# Antibody Fv substitutions against an adenosyltransferase domain-containing protein

The target was S-adenosyl-l-methionine hydroxide adenosyltransferase C-terminal domain-containing protein.

Target sequence: MTLQNFSYEIKKLGNKKIVVGKYLFSDSFGNIITSLPEEVLNKNKIERYYLTICYKNKPMFKAKIKKCYADVKEKEFLAYVNSIGYIEVAINKANAYEFLKNKIDLTSSEFWLVYE

Starting Fv, numbered sequentially along each chain: VH: DVQLQESGPSLVKPSQTLSLTCSVTGDSVSSGYWSWIRKFPGNRLEYMGYVFNERYIYYNPSLKSRISITRDTSKNQYYLDLNSVTTEDTATYYCANTRRNYWGQGTLVTVSA VL: DIVLTQSPATLSVTPGNSVSLSCRASQSIKFLVHWYQQKSHESPRLLIKAASTRMSGIPSRFSGSGSGTDFTLSINSVETEDFGMYFCQQVFKTPYTFGGGTKLEIK

A model of the two together, with the target as the first chain:
Amino acid sequence: MTLQNFSYEIKKLGNKKIVVGKYLFSDSFGNIITSLPEEVLNKNKIERYYLTICYKNKPMFKAKIKKCYADVKEKEFLAYVNSIGYIEVAINKANAYEFLKNKIDLTSSEFWLVYE
Amino acid sequence: DVQLQESGPSLVKPSQTLSLTCSVTGDSVSSGYWSWIRKFPGNRLEYMGYVFNERYIYYNPSLKSRISITRDTSKNQYYLDLNSVTTEDTATYYCANTRRNYWGQGTLVTVSA
Amino acid sequence: DIVLTQSPATLSVTPGNSVSLSCRASQSIKFLVHWYQQKSHESPRLLIKAASTRMSGIPSRFSGSGSGTDFTLSINSVETEDFGMYFCQQVFKTPYTFGGGTKLEIK
């Protein structure tokens, strides 16, 4: 199983297990496509998850998972399953890639999917 | 069960607008990515674009000036409009939600004078 | 645009034998390739997503492998219902292009 999970892995965070993904690419809108596929979510409890963007083993930013694109406050992070079935991170009314590239190295960052 | 059904003309004259409707039952077009894909003679496939909502729509750049994909959530339908067609737009057009593996039967549209 | 080259164009096989279908990308697409089957007069259906993940309801005789630029769809012990067209699609970079297809036919 772990070889087939080269795009994500399961780790322990304290007493919890989390799913850890990586940066794949940014789209033309600056949204961040992660390596976390929709299959790692319990589709009936999507709202119970959140995504933490971690850099150098430190949590930097947090986004709630939404069922579909929904309004959050301007400049807030959100995450959702995109058109190709991967968890995608955006900032409402802003470019997530442009915001993040000056604060963290996306290619060495991790995306931690946490179930509450 | 989810069903997708294309409807619209099978013959369109050059320079006109090709308009197709996809009627969806068993799932809501207000949620998810709803695509148009076409297959040309000779088995070449082209991903035309999708609609997620009115602010989040994707169009293939090769079609960008001619294509519009819209939805009507009250009718549970979504639409393709392709302007200024030529004979090169002759193809079988599919509506689809590829991530969920939902496909219409496809409809052949011939562009001919 | 990213070009996907599928080979062979046609593959003749006797039912019961195994085959491999090739898809090569003009640049790295990591693992972001989908495989579709389309039988005559039917709509396409997605078999394998993201190089190796089999879709629900797809028989275990279908498997996918590869990363970077070279990808393979394998069918172990081909059955008569498997004949038809097979397409790869990259979903790494817009526009999401398809390969030209491989026709799998009875020998």

All structures and changes in binding were predicted by computation, and none was checked by experiment.

## The VH loops and neighbouring VL contacts

The first variant combined VH Y56F with VL F31D. VH Tyr56 had grazed target Tyr80, while VL Phe31 lay against target Phe6, Leu24 and Tyr86. The variant ranked worse than the starting design, which remained the parent sequence. No reliable binding mode emerged. A carboxylate probably suited that hydrophobic patch poorly, although neither substitution was tested alone.

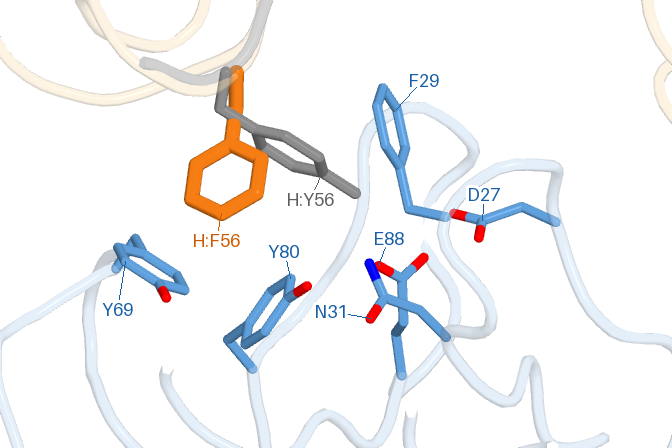
VH Y56F overlaid on the parent pose near target Phe29, Asn31 and Tyr80, with the old side chain gray, the new one orange and target residues blue. Dashes in these pictures mark polar contacts in a single prediction; a bond that most other predictions lack is treated as absent in the text.

VH Y33S removed a CDR-H1 ring that rested on target Asn82 and Ser83. It ranked worse, and the Fv could not be placed with confidence. Serine was presumably too small to cover the same surface.

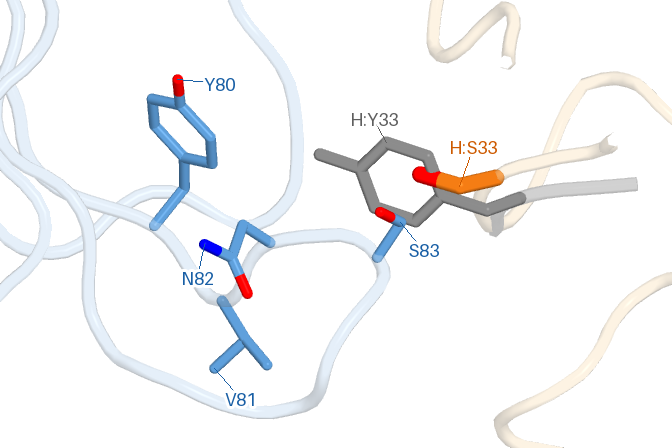
VH Y33S beside target Tyr80, Asn82 and Ser83.

VH Y56Q was paired with VH R99L. Tyr56 had only brushed target Tyr80, whereas Arg99 in CDR-H3 contacted target Ile84 and Gly85, formed a salt bridge with Glu38 and hydrogen-bonded to the Asn82 backbone. The pair ranked better and became the parent sequence. VH Gln56 met target Tyr69, VH Leu99 kept the Ile84 and Gly85 contacts, and VL Leu32 reached Ile84. The new packing may have offset the lost polar interactions, but the credit could not be divided.

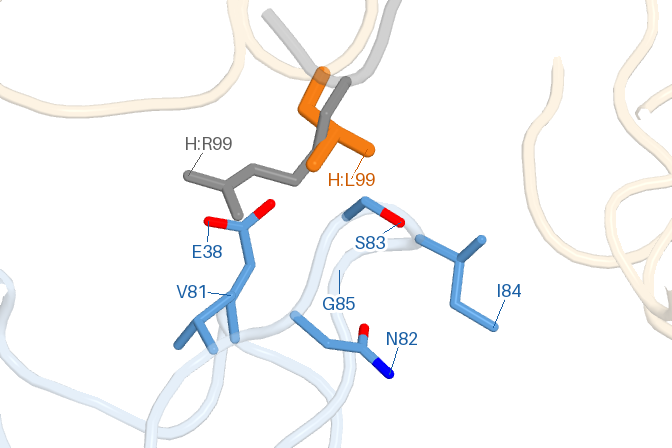
VH R99L with target Glu38, Asn82, Ile84 and Gly85.

VH Y33F deleted the hydroxyl from a tyrosine that hydrogen-bonded to the target Val81 backbone and touched Asn82 and Ser83. This variant ranked better and was carried forward. The pose shifted: VH Phe33 and Phe52 both gained target Tyr80, and VH Arg55 met target Lys93 despite their like charges. VH Tyr50 left target Ser83, while VH Leu99 and VL Leu32 left Ile84. Without its hydroxyl, the ring was perhaps freer to settle against Tyr80.

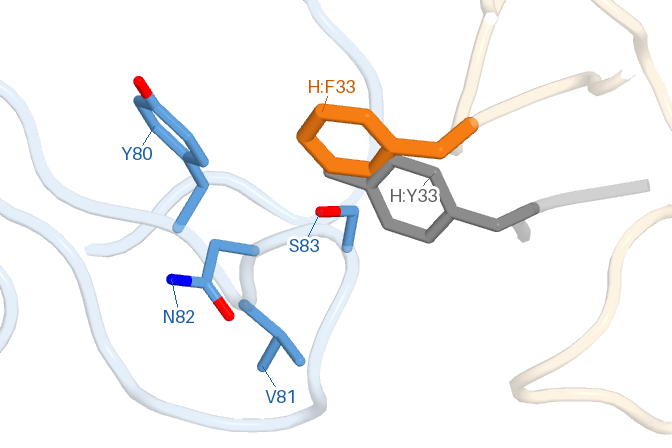
VH Y33F beside target Tyr80, Val81, Asn82 and Ser83.

VH S30G and VL K49Y replaced a serine with no persistent target contact and a framework lysine salt-bridged to target Glu38 and Glu39. The result ranked far worse, with no dependable pose. Lost charge pairing with the acidic helix was the likeliest cause, though glycine may also have loosened CDR-H1.

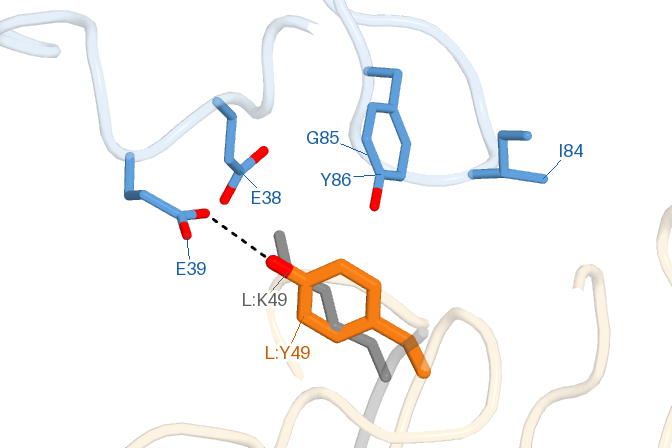
VL K49Y near target Glu38, Glu39 and Tyr86.

In CDR-H2, VH N53L changed an asparagine that sat against target Tyr69. It ranked far worse and left the binding mode uncertain. The original contact did not explain this, although asparagine may have supported the shape of the loop.

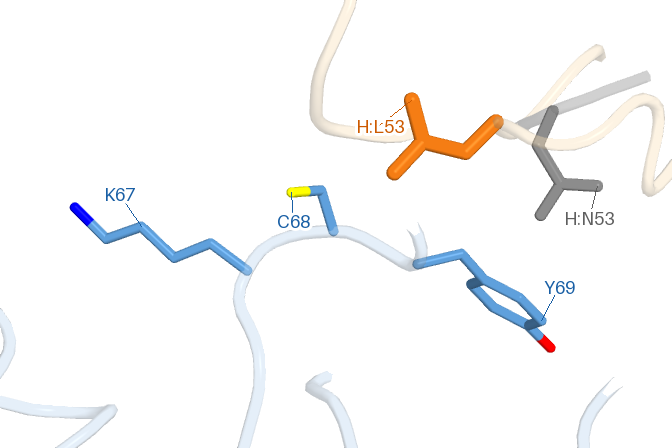
VH N53L with target Lys67, Cys68 and Tyr69.

## Around CDR-H3 and the centre of the interface

VH Y58H was combined with VH L99G. Tyr58 had made marginal contact with target Phe29, and Leu99 lay against target Gly85. The combination ranked far worse, and no convincing complex was obtained. Glycine could have left a gap and made CDR-H3 more flexible, but a cost from histidine was not excluded.

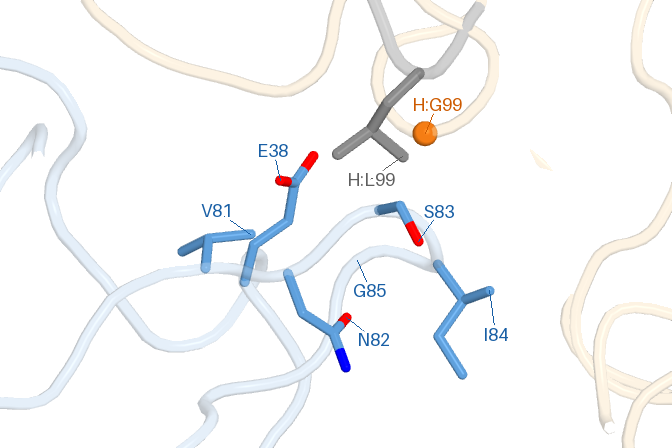
VH L99G near target Glu38, Ile84 and Gly85.

VH F33R and VL V91Y altered the ring covering target Tyr80, Asn82 and Ser83 and the valine touching target Ile84. Together they ranked far worse. The pose was unresolved; either burying a charge or crowding Ile84 could have been responsible.

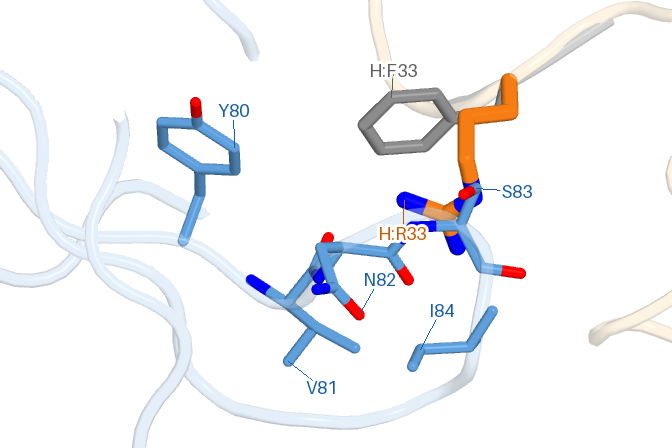
VH F33R overlaid on the parent pose, with target Tyr80, Asn82 and Ser83.

VH R100F put an aromatic ring in place of an arginine salt-bridged to target Glu38. This substitution ranked far worse and gave no trustworthy placement of the Fv. The acidic site appeared to favor a positively charged partner.

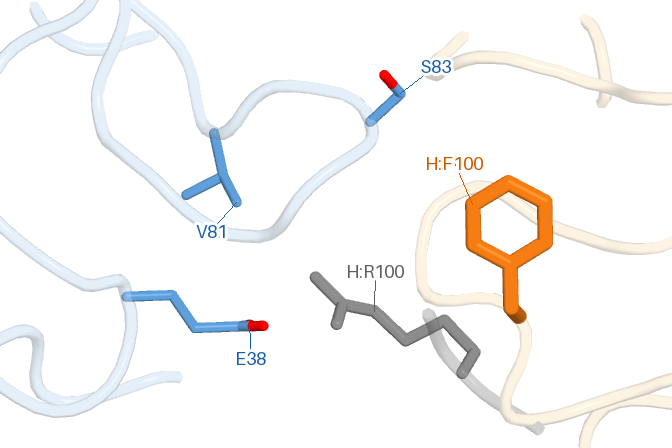
VH R100F superimposed on the parent pose, with target Glu38, Val81 and Ser83.

VH F33Y and VH L99F were introduced together. Phe33 had contacted target Tyr80, Asn82 and Ser83, and Leu99 had touched target Gly85. The variant ranked far worse, without a well-defined pose. Tyrosine had already ranked below phenylalanine at VH position 33, and a rigid ring at 99 may have added crowding.

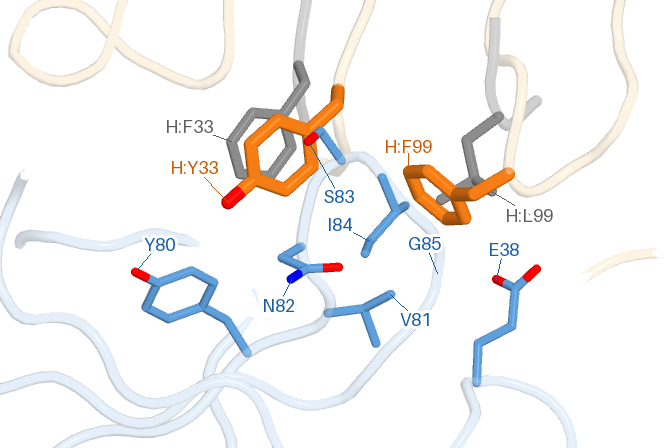
VH L99F and F33Y with target Glu38, Tyr80, Ser83 and Gly85.

VH F52L and VH I57S shrank a residue lying against target Tyr69 and Tyr80 and another that skimmed target Phe29. The pair ranked far worse, and its contacts could not be assigned reliably. Loss of aromatic packing against the tyrosines was plausible, though not separable from the effect of serine.

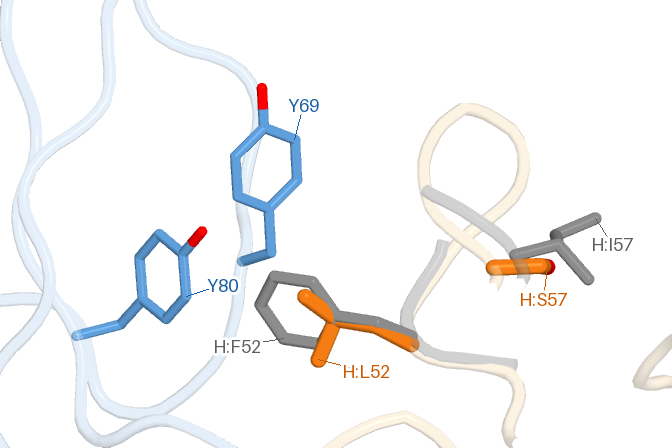
VH F52L and I57S with target Tyr69 and Tyr80.

VH R100P accompanied VL L32M. The arginine had paired with target Glu38, and the leucine had rested on target Phe25. This variant ranked far worse. VL Met32 contacted Phe25 and Tyr86, and VH Leu99 gained Ile84 and a backbone hydrogen bond with Ser83. However, VH Pro100 made no lasting contact, and VH Gln56 lost its packing with target Phe29 and hydrogen bond to Asn31. As with R100F, losing the salt bridge probably mattered, and proline may also have distorted the loop.

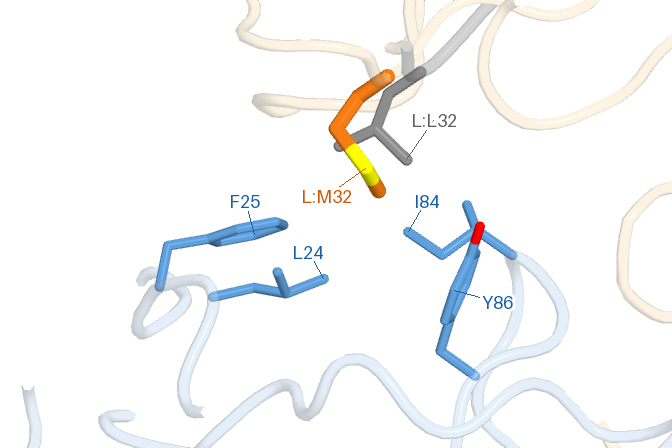
VL L32M among target Leu24, Phe25, Ile84 and Tyr86.

## Residues facing target Ser83

VL Y96R replaced a CDR-L3 tyrosine that had no consistent contact with the target. It ranked better and joined VH Y33F, Y56Q and R99L in the parent sequence. VL Arg96 hydrogen-bonded to target Ser83, and the close approach of like charges between VH Arg55 and target Lys93 disappeared. The long, flexible donor apparently reached a partner that tyrosine could not.

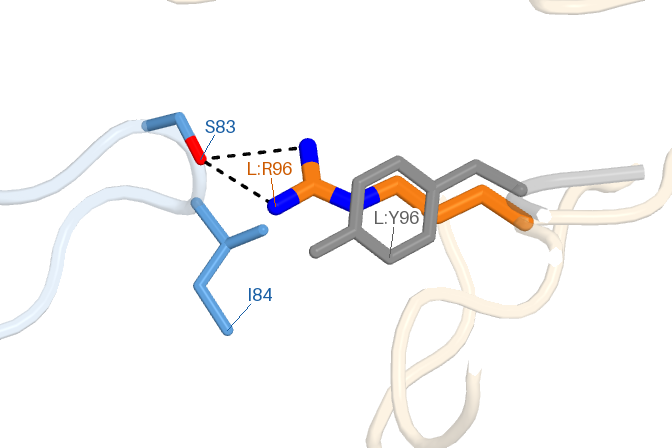
VL Y96R beside target Ser83 and Ile84.

VH Y50I changed a tyrosine that, in this parent, again lay against target Ser83. The ranking was essentially unchanged, so tyrosine was retained. VH Ile50 scarcely reached Ser83, VH Leu99 traded target Glu38 for Ile84, and VH Ser31 lost a hydrogen bond to the target Lys67 backbone. The charges of VH Arg55 and target Lys93 also drew close again. The ring at VH position 50 seemed dispensable.

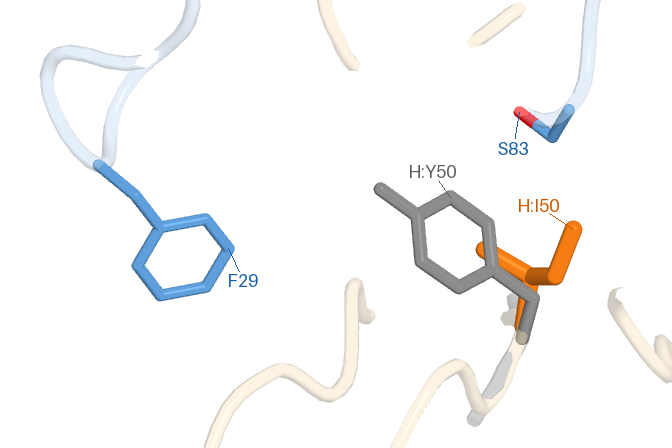
VH Y50I with target Phe29 and Ser83.

VH F33M substituted a flexible thioether chain for the ring on target Tyr80, Asn82 and Ser83. It ranked far worse, yielding no credible pose. Together with the serine and arginine variants, this suggested that the site needed a flat aromatic face and that hydrophobicity alone was insufficient.

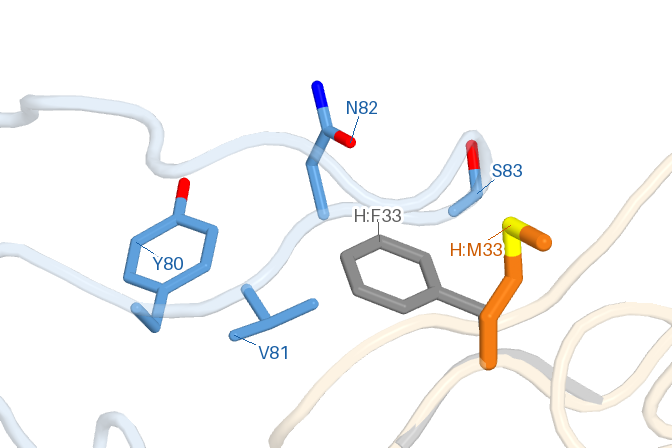
VH F33M overlaid on the parent pose, with target Tyr80, Asn82 and Ser83.

## The acidic helix and the interface rim

VH L99R was combined with VL K30I. The leucine had contacted target Glu38 and Gly85, and the lysine had hydrogen-bonded to the target Leu24 backbone. The variant ranked better, and both substitutions were kept. The restored VH Arg99 formed a salt bridge with Glu38 and packed against Glu38, Val81 and Gly85. VL Ile30 only grazed target Phe6 and Leu24, while VH Tyr58 settled onto target Phe29. The salt bridge may have helped, but both exchanges between arginine and leucine had ranked better alongside another substitution, so neither was isolated.

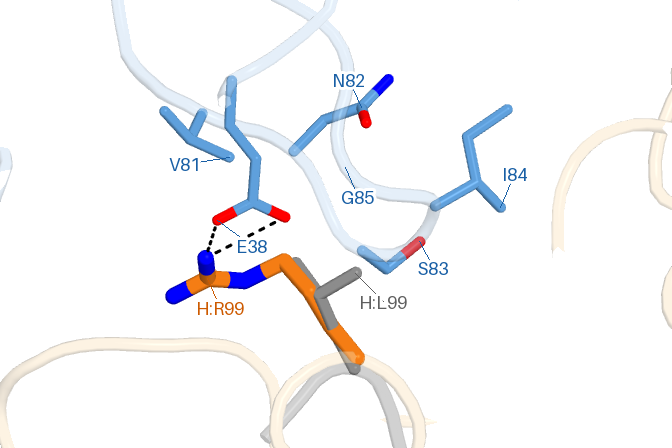
VH L99R with target Glu38, Val81 and Gly85.

VH R99K kept the positive charge of the arginine that engaged target Glu38, Val81 and Gly85. The lysine variant ranked far worse. Its salt bridge to Glu38 survived, but its packing did not, and the pose moved. VH Phe33 and Phe52 lost target Tyr80, Phe52 gained Cys68, and VH Gln56 moved from target Phe29 to Tyr69. Because uncharged leucine had been tolerated here, the fit of the side chain probably mattered more than charge alone.

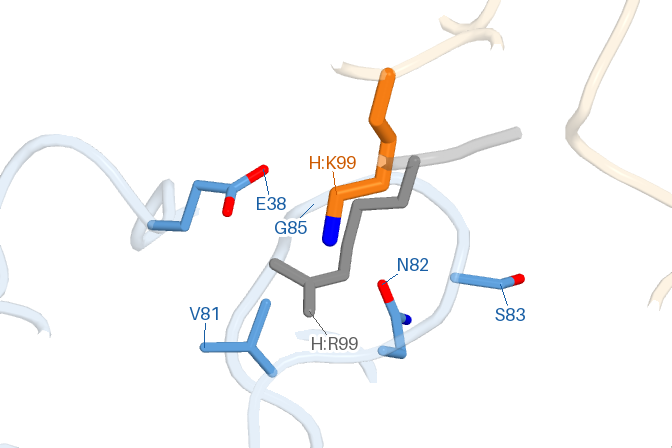
VH R99K near target Glu38, Val81 and Gly85.

VH S31V and VH Y58L replaced a serine hydrogen-bonded to the target Lys67 backbone and a tyrosine resting on target Phe29. The pair ranked better and was adopted. VH Val31 touched Lys67 only lightly, while VH Leu58 preserved the Phe29 contact. These contacts did not account for the gain or show which substitution produced it.

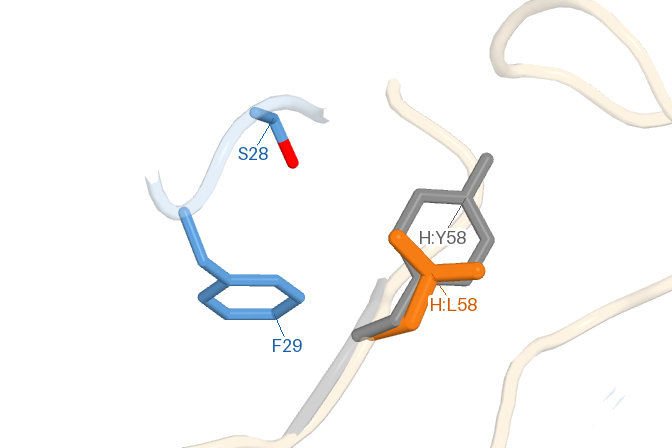
VH Y58L beside target Ser28 and Phe29.

## The interface as a whole

The best design ranked far better than the start and had a confidently predicted interface. It carried VH S31V, Y33F, Y56Q and Y58L with VL K30I and Y96R, and VH position 99 had returned to arginine.

Final Fv: VH: DVQLQESGPSLVKPSQTLSLTCSVTGDSVSVGFWSWIRKFPGNRLEYMGYVFNERQILYNPSLKSRISITRDTSKNQYYLDLNSVTTEDTATYYCANTRRNYWGQGTLVTVSA VL: DIVLTQSPATLSVTPGNSVSLSCRASQSIIFLVHWYQQKSHESPRLLIKAASTRMSGIPSRFSGSGSGTDFTLSINSVETEDFGMYFCQQVFKTPRTFGGGTKLEIK

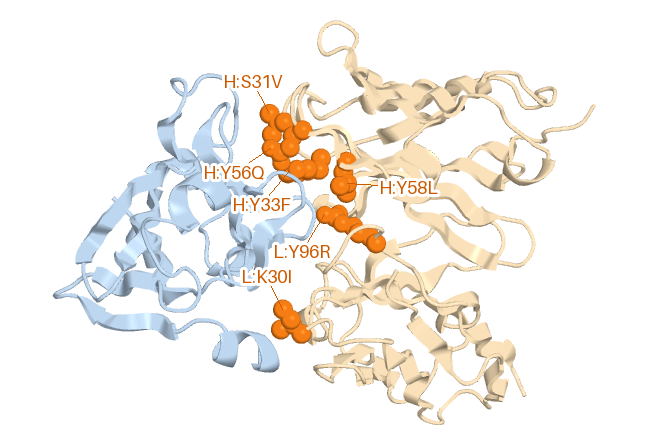
The whole final complex, with the target pale blue, the binder pale orange and side chains that differ from the start shown as orange spheres.

The predictions favored aromatic packing around target Tyr80, supplied by phenylalanine at VH 33 and by VH Phe52, which also covered target Tyr69. They favored positive charge at the acidic helix, where VL Lys49 paired with target Glu38 and Glu39, and VH Arg99 combined a Glu38 salt bridge with close packing. Arginine was also preferred at VH 100, although its earlier salt bridge was not among the final contacts.

Polar target residues were met by VL Arg96 at Ser83 and by VH Gln56 at Asn31 and Tyr80. Hydrophobic side chains covered the nonpolar patches: VL Phe31 on target Leu24 and Tyr86, VL Leu32 and Phe92 on Phe25, VL Val91 on Ile84, and VH Leu58 on Phe29. VH 50 accepted either tyrosine or isoleucine.

The clearest choices to avoid for predicted binding were serine or methionine at VH 33, leucine at VH 53, lysine at VH 99 and phenylalanine at VH 100. Paired substitutions argued less directly against arginine at VH 33, leucine at VH 52, glycine or phenylalanine at VH 99, proline at VH 100, aspartate at VL 31 and tyrosine at VL 49 or 91.